Engineer: The target is an archaeal rhodanese-like domain-containing protein: MTSFPIITAEELRGRLYSRQNILILDTNEKEYYDNGHIPGAKHLPYQGMVMELRKMNIPKNMEVITYCKNSMCTACHIAAEKLKILGYTNIKILVEGTDGWAKAGFRLEK

The starting design is a 91-residue minibinder: VRLDIKALNGSRRRRRRAERRARRILRKHVNRILRKFRERKRESSPNEPTLYMVRITDGGRTYYVLAFLDKGGISLLFVDLEVDVDVRVPV

Predicted starting complex, target first:
């Protein structure tokens, strides 16, 4: 059980086609991000993310979605907790990660 | 309990300061944090990661510590404004 709402791969795909003001954060290691990430996702691992978020000037109420590889990885949960501490108010987690995205039949971007 | 403490980012001065702070705070609180984490782990599904966040007030300052399972055991992460501090608790 997480402290954040979850979003499914299908729901996120729908958001990509109908919304332009969401932030998708790939919290995997750089190598995994470069091998395939959800379309439009920014690479932002939780290590050092505070400084990077400050540079991005993201509104605190923007919808932010974190993900990593699959339901067993912790990186996206840690990133979500950090976002909450920093005052972000609309955080969701794609717990199924890139594995779930690909299983749903959706294309990864390189 | 031995604590392996490493700051993950920041200048050398900021890292040393963050590591000293983490050690000071954890001397007081680590046994409670570990107890609570183990309680939460028992309540969690085996198919989900277990995370436990604690807010600690010490000396008028607030600190956030995340506990989670990592390779080799329980990890603690101090979440701060600029410097994250990773702490390994050897098994």
């Amino acid at each position: 059980m997480t402290s954040f709402p979850i979003i499914t791969a299908e729901e996120l795909r729908g958001r990509l086609y109908s919304r332009q003001n969401i932030l998708i954060l790939d919290t995997n290691e750089k190598e995994y991000y470069d091998n395939g990430h959800i379309p439009g996702a920014k690479h932002l691992p939780y290590q050092g993310m505070v400084m990077e978020l400050r540079k991005m000037n993201i509104p605190k109420n923007m919808e932010v979605i974190t993900y990593c590889k699959n339901s067993m990885c912790t990186a996206c949960h840690i990133a979500a907790e950090k976002l909450k501490i920093l005052g972000y108010t609309n955080i969701k987690i794609l717990v199924e990660g890139t594995d779930g995205w690909a299983k749903a039949g959706f294309r990864l971007e390189k | 309990v031995r604590l392996d403490i490493k700051a993950l980012n920041g200048s050398r001065r900021r890292r040393r300061r963050a590591e000293r702070r983490a050690r000071r705070i954890l001397r007081k609180h680590v046994n409670r944090i570990l107890r609570k984490f183990r309680e939460r782990k028992r309540e969690s599904s085996p198919n989900e990661p277990t995370l436990y966040m604690v807010r600690i007030t010490d000396g008028g300052r607030t600190y956030y510590v995340l506990a989670f399972l990592d390779k080799g055991g329980i990890s603690l992460l101090f979440v701060d404004l600029e410097v994250d501090v990773d702490v390994r608790v050897p098994v």

How does it sit?

Analyst: All structures and binding effects here are computed, not measured. The binder lays its strands across the target's Ile78, Glu81 and Ile85, while a loop reaches the target's Met1, Thr74 and His77. Binder Glu82 and Asp84 form salt bridges with target Arg54 and Lys82, respectively.

Engineer: What if the binder has aspartate in place of Leu81, valine in place of Glu82 and tryptophan in place of Asp84?

Analyst: That is predicted to be strongly deleterious. Both salt-bridging side chains are replaced, a plausible cause, but the binder cannot be placed reliably enough to read its new contacts.

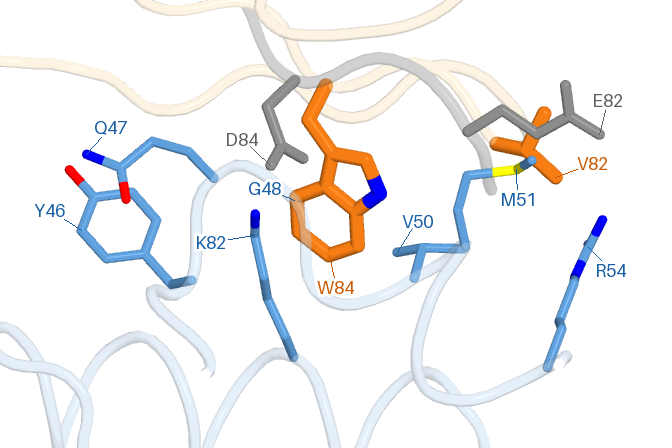
Tryptophan in place of Asp84 and valine in place of Glu82, with old side chains gray, new ones orange and target residues, including Arg54 and Lys82, blue. In every panel, a dashed line is a polar contact in that particular model; the description keeps to bonds found in a majority of the models.

Engineer: And leucine in place of Asn47, glutamate in place of Asp80 and valine in place of Leu81?

Analyst: This design is predicted to be neutral. Old and new side chains at most graze the target, so little seems to be at stake.

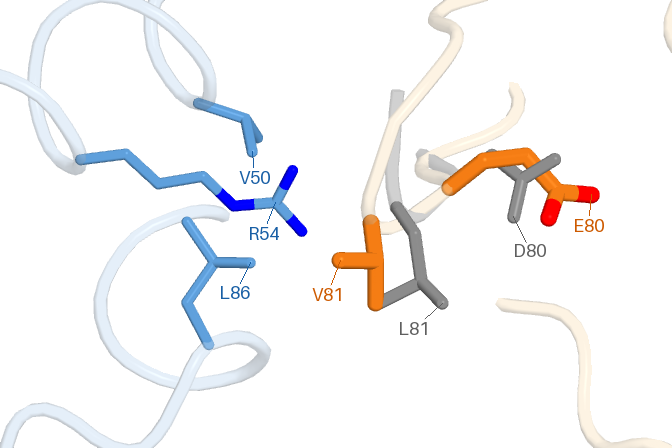
Valine in place of Leu81 and glutamate in place of Asp80, with target Val50 and Arg54.

Engineer: What about valine in place of Tyr64, asparagine in place of Asp80 and tryptophan in place of Leu81?

Analyst: Again the prediction is neutral. Valine keeps tyrosine's contact with target Ile85 and asparagine joins it, while tryptophan only brushes target Val50.

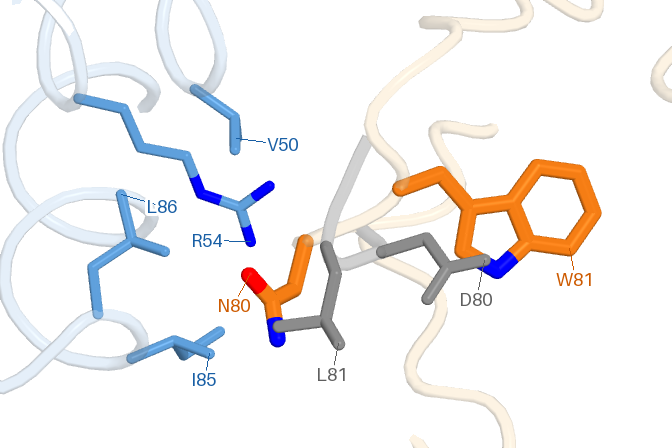
Tryptophan in place of Leu81 and asparagine in place of Asp80, with target Val50 and Ile85.

Engineer: Aspartate in place of Glu82?

Analyst: It is predicted to be neutral, so the starting design stays. The shorter acid keeps the salt bridge to target Arg54 but gives up contact with target Met51.

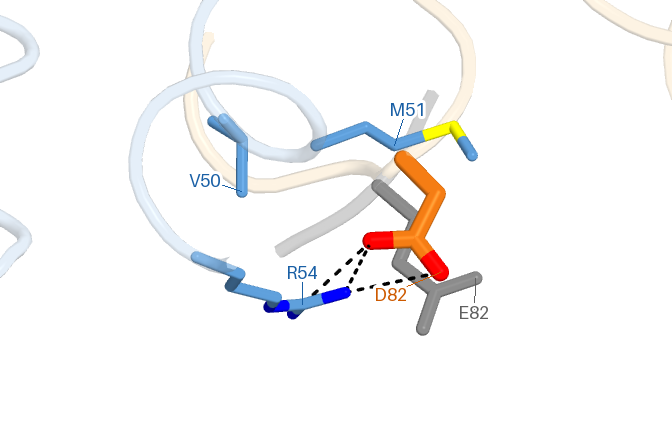
Aspartate in place of Glu82, with target Met51 and Arg54.

Engineer: How about lysine in place of Pro46, valine in place of Thr50 and phenylalanine in place of Leu66?

Analyst: Together they are predicted to be strongly beneficial, giving the best design so far. Phenylalanine lies against target Ile78 and Glu81, as leucine did, while the other two only skim the target. Neighbouring contacts shift, with binder Leu51 gaining target Ile78 and binder Met53 gaining target Glu81. The larger ring may fill this patch better, but no edit can be credited alone.

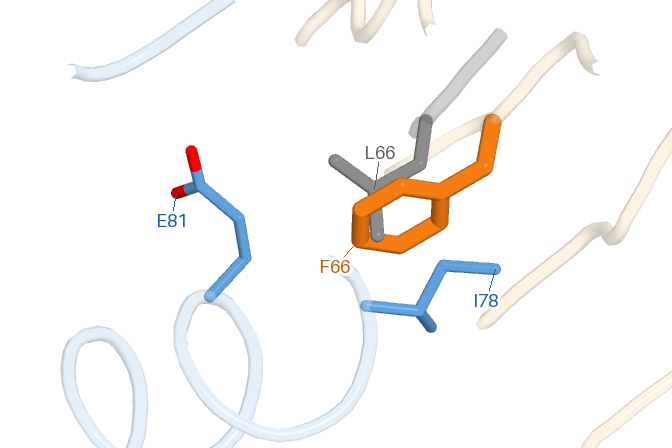
Phenylalanine in place of Leu66, with target Ile78 and Glu81.

Engineer: Building on that, histidine in place of Phe68?

Analyst: The edit is predicted to be neutral and is not kept. Both rings rest on target Thr74 and Ile78. Histidine adds a hydrogen bond to that threonine, perhaps offset by the cost of burying a polar group.

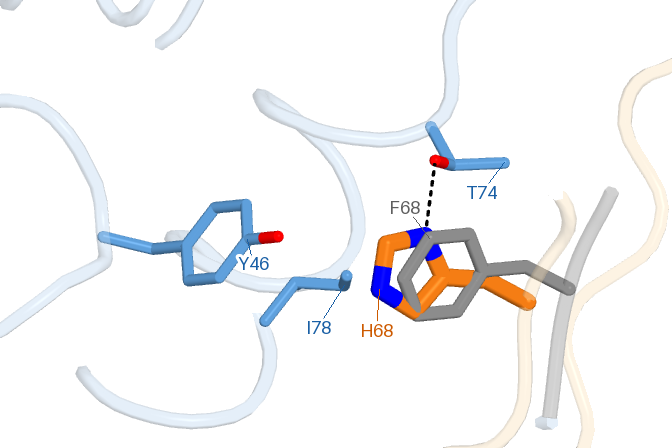
Histidine in place of Phe68, with target Thr74 and Ile78.

Engineer: And proline in place of Phe68?

Analyst: Proline is predicted to be deleterious. The ring's contacts with target Thr74 and Ile78 disappear, and proline, lacking a backbone amide hydrogen, may also disturb the strand.

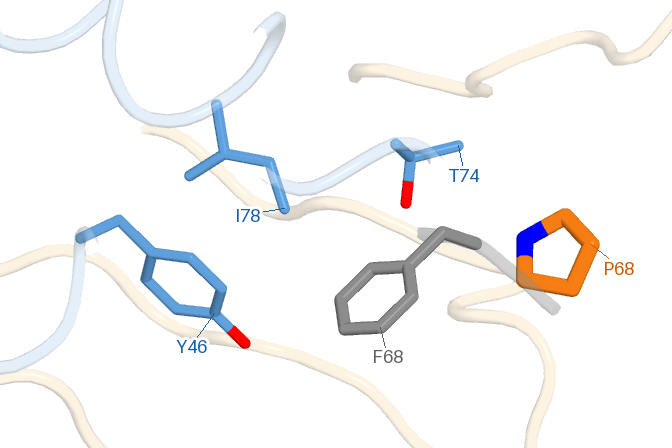
Proline in place of Phe68, with target Thr74 and Ile78.

Engineer: What does aspartate in place of Glu82 do in this background?

Analyst: Here it is predicted to be beneficial and joins the best design so far. The salt bridge to target Arg54 persists, and aspartate adds contacts with target Val50 and Met51. Since the same edit was neutral earlier, the intervening edits may have changed how this loop sits.

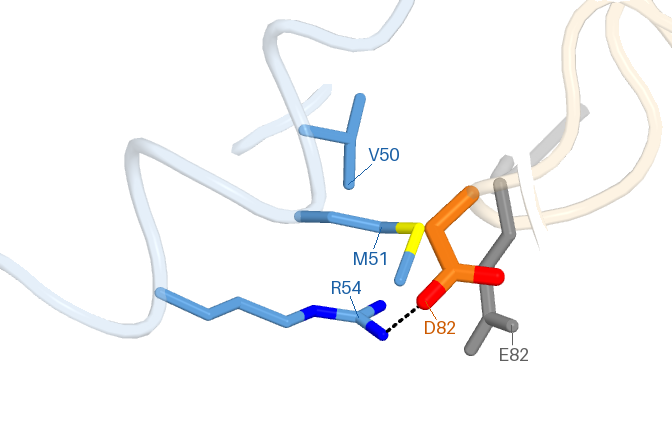
Aspartate in place of Glu82, with target Val50, Met51 and Arg54.

Engineer: Isoleucine in place of Leu3, leucine in place of Glu48 and lysine in place of Arg61?

Analyst: That combination is predicted to be deleterious. Binder position 48 trades contact with target Met1 for a glancing touch on target Met72. The other two have no stable target contact, though they could affect the fold.

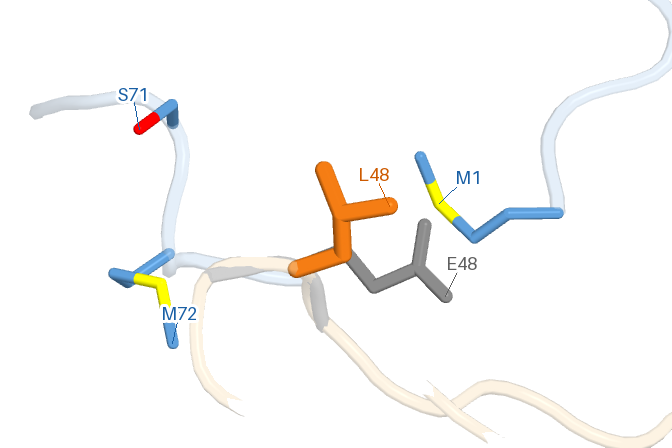
Leucine in place of Glu48, with target Met1 and Met72.

Engineer: What about alanine in place of Leu8?

Analyst: The predicted effect is neutral, and leucine stays. Alanine still meets target Gln47, suggesting that this contact needs little bulk.

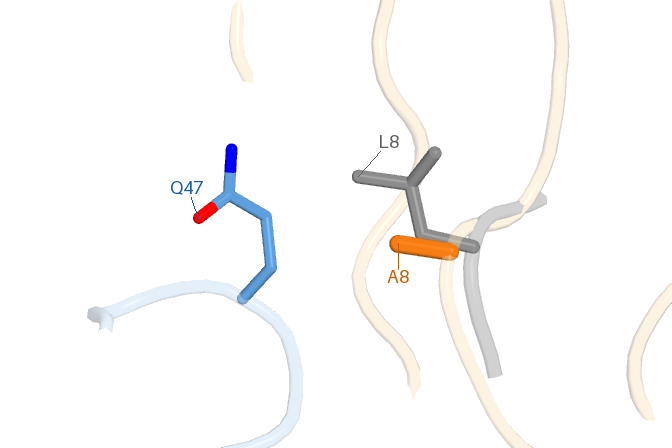
Alanine in place of Leu8, with target Gln47.

Engineer: Histidine in place of Asp84?

Analyst: This is predicted to be strongly deleterious. Aspartate pairs with target Lys82 and hydrogen-bonds to the backbone of target Gly48. Histidine, bulkier and without the negative charge, does neither and merely grazes target Tyr46, which probably explains the loss.

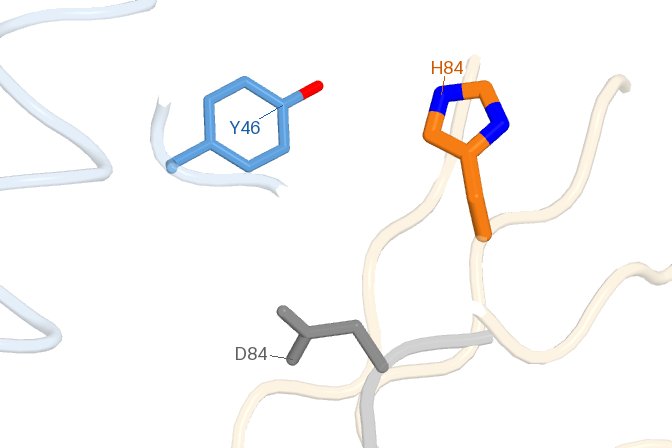
Histidine in place of Asp84, with target Tyr46 and the old binder overlaid on the new pose.

Engineer: And leucine in place of Asn9, arginine in place of Lys46 and methionine in place of Leu77?

Analyst: The set is predicted to be strongly deleterious. Binder positions 9 and 77 still meet target Gly48 and Tyr46, respectively, but binder Asp82 slips off target Val50 and Met51. The harm may therefore be indirect.

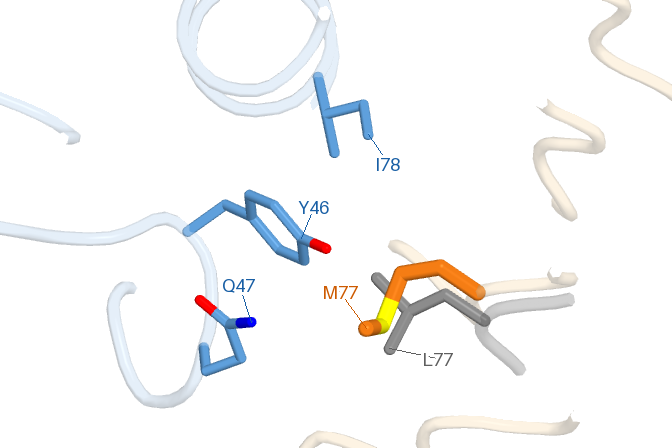
Methionine in place of Leu77, with target Tyr46, Gln47 and Ile78.

Engineer: What of aspartate in place of Asn9, arginine in place of Lys46 and valine in place of Leu77?

Analyst: These too are predicted to be strongly deleterious. Binder position 9 leaves target Gly48 and hydrogen-bonds to the backbone of target Met51, while binder Phe66 loses target Lys82 and binder Asp82 loses target Val50. This design and the previous one alter the same three positions, so the cause cannot be isolated.

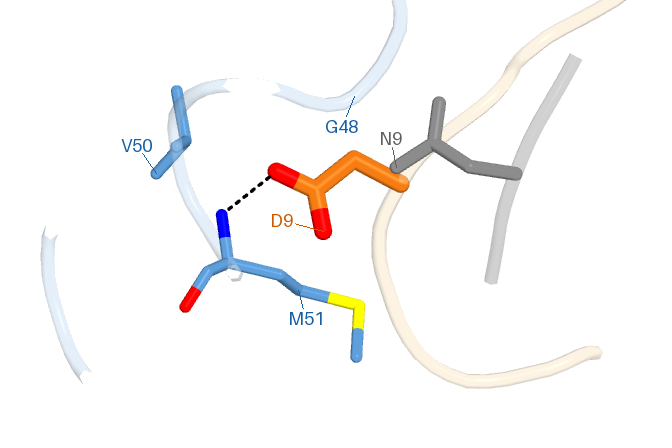
Aspartate in place of Asn9, with target Gly48 and Met51.

Engineer: Tyrosine in place of Asn31?

Analyst: It is predicted to be beneficial and is carried into the best design so far. Neither residue at this helix position makes lasting contact with the target, so the contacts do not explain the gain.

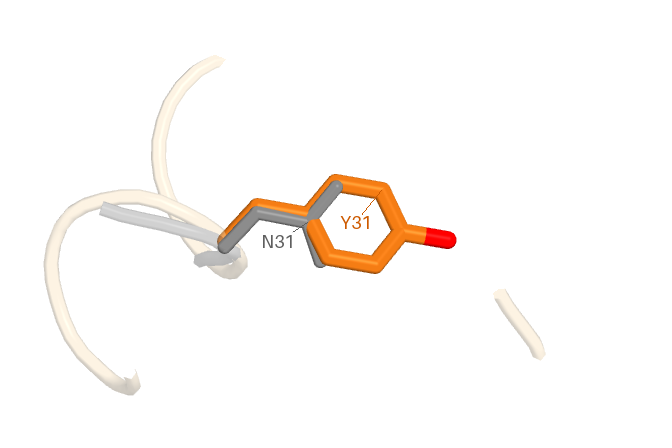
Tyrosine in place of Asn31, with no target residue close enough to draw.

Engineer: How about phenylalanine in place of Val50?

Analyst: That edit is predicted to be deleterious. Valine has no stable target contact, and the ring only brushes target Thr74. The loop may accommodate the bulk poorly, though the contacts leave this unclear.

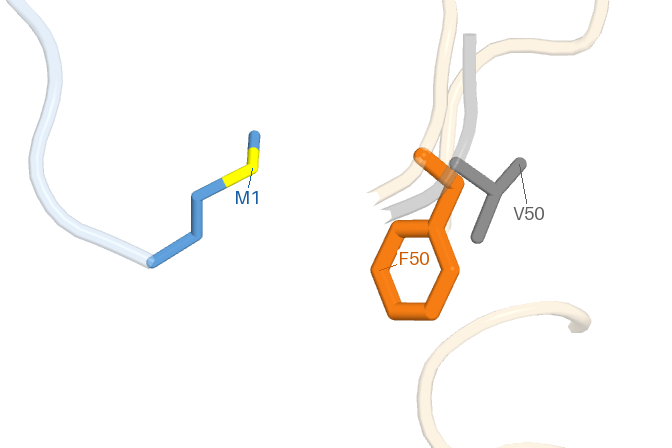
Phenylalanine in place of binder Val50, with target Met1.

Engineer: Phenylalanine in place of Val79, asparagine in place of Leu81 and glutamate in place of Asp82?

Analyst: The design is predicted to be neutral and is not kept. Phenylalanine covers target Val50, Lys82 and Ile85, where valine hardly reached, and position 81 stays peripheral. Glutamate keeps the salt bridge but loses target Val50 and Met51, so gains and losses may cancel.

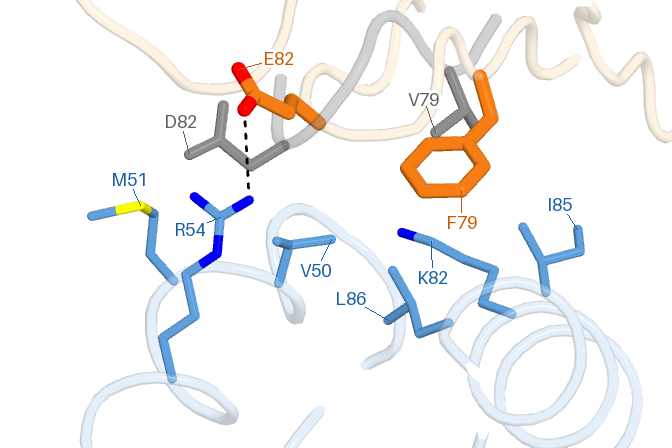
Glutamate in place of Asp82 and phenylalanine in place of Val79, with target Val50, Arg54, Lys82 and Ile85.

Engineer: And methionine in place of Gly10?

Analyst: Methionine is predicted to be strongly deleterious. Glycine's light touch on target Met51 vanishes, and binder Asn9, Phe66 and Asp82 lose contacts too. The loop may need glycine's small size or backbone freedom.

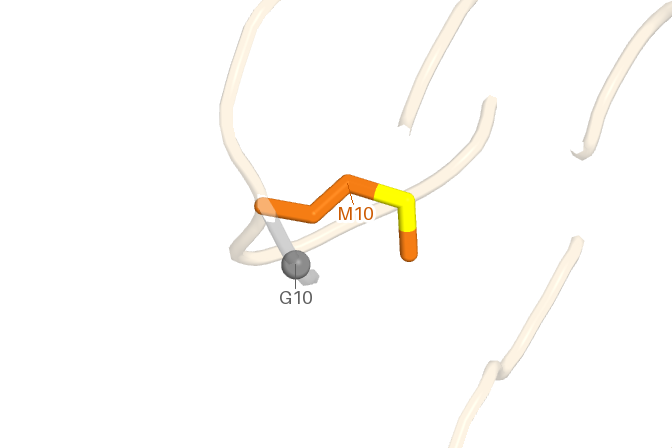
Methionine in place of Gly10, with the old binder overlaid on the new pose and no target residue close enough to draw.

Engineer: Which design is best overall?

Analyst: The one with Tyr31, Lys46, Val50, Phe66 and Asp82, together predicted to be strongly beneficial relative to the start: VRLDIKALNGSRRRRRRAERRARRILRKHVYRILRKFRERKRESSKNEPVLYMVRITDGGRTYYVFAFLDKGGISLLFVDLDVDVDVRVPV

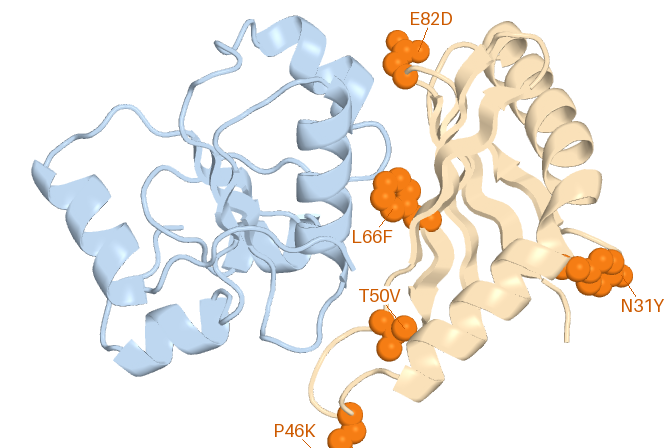
The final complex, with the target pale blue, the binder pale orange and side chains that differ from the start as orange spheres.

Engineer: So what does this target want from a binder?

Analyst: The predictions favor a largely hydrophobic face with two acidic anchors. Rings at binder positions 66 and 68 cover target Ile78 and its neighbours, supported by binder Leu51 and Met53, while binder Tyr64 and Leu77 meet target Ile85 and Tyr46. Aspartate is favored at binder position 82, facing target Arg54, and at 84, facing target Lys82 and the Gly48 backbone. Binder Gly10 and Tyr31 are also favored despite little or no target contact.

The predictions argue against losing the binder's acid at 84, putting proline at 68, or adding methionine at 10 or phenylalanine at 50. Edits at 9, 46 and 77, or at 3, 48 and 61, are disfavored as groups, with their individual effects unresolved.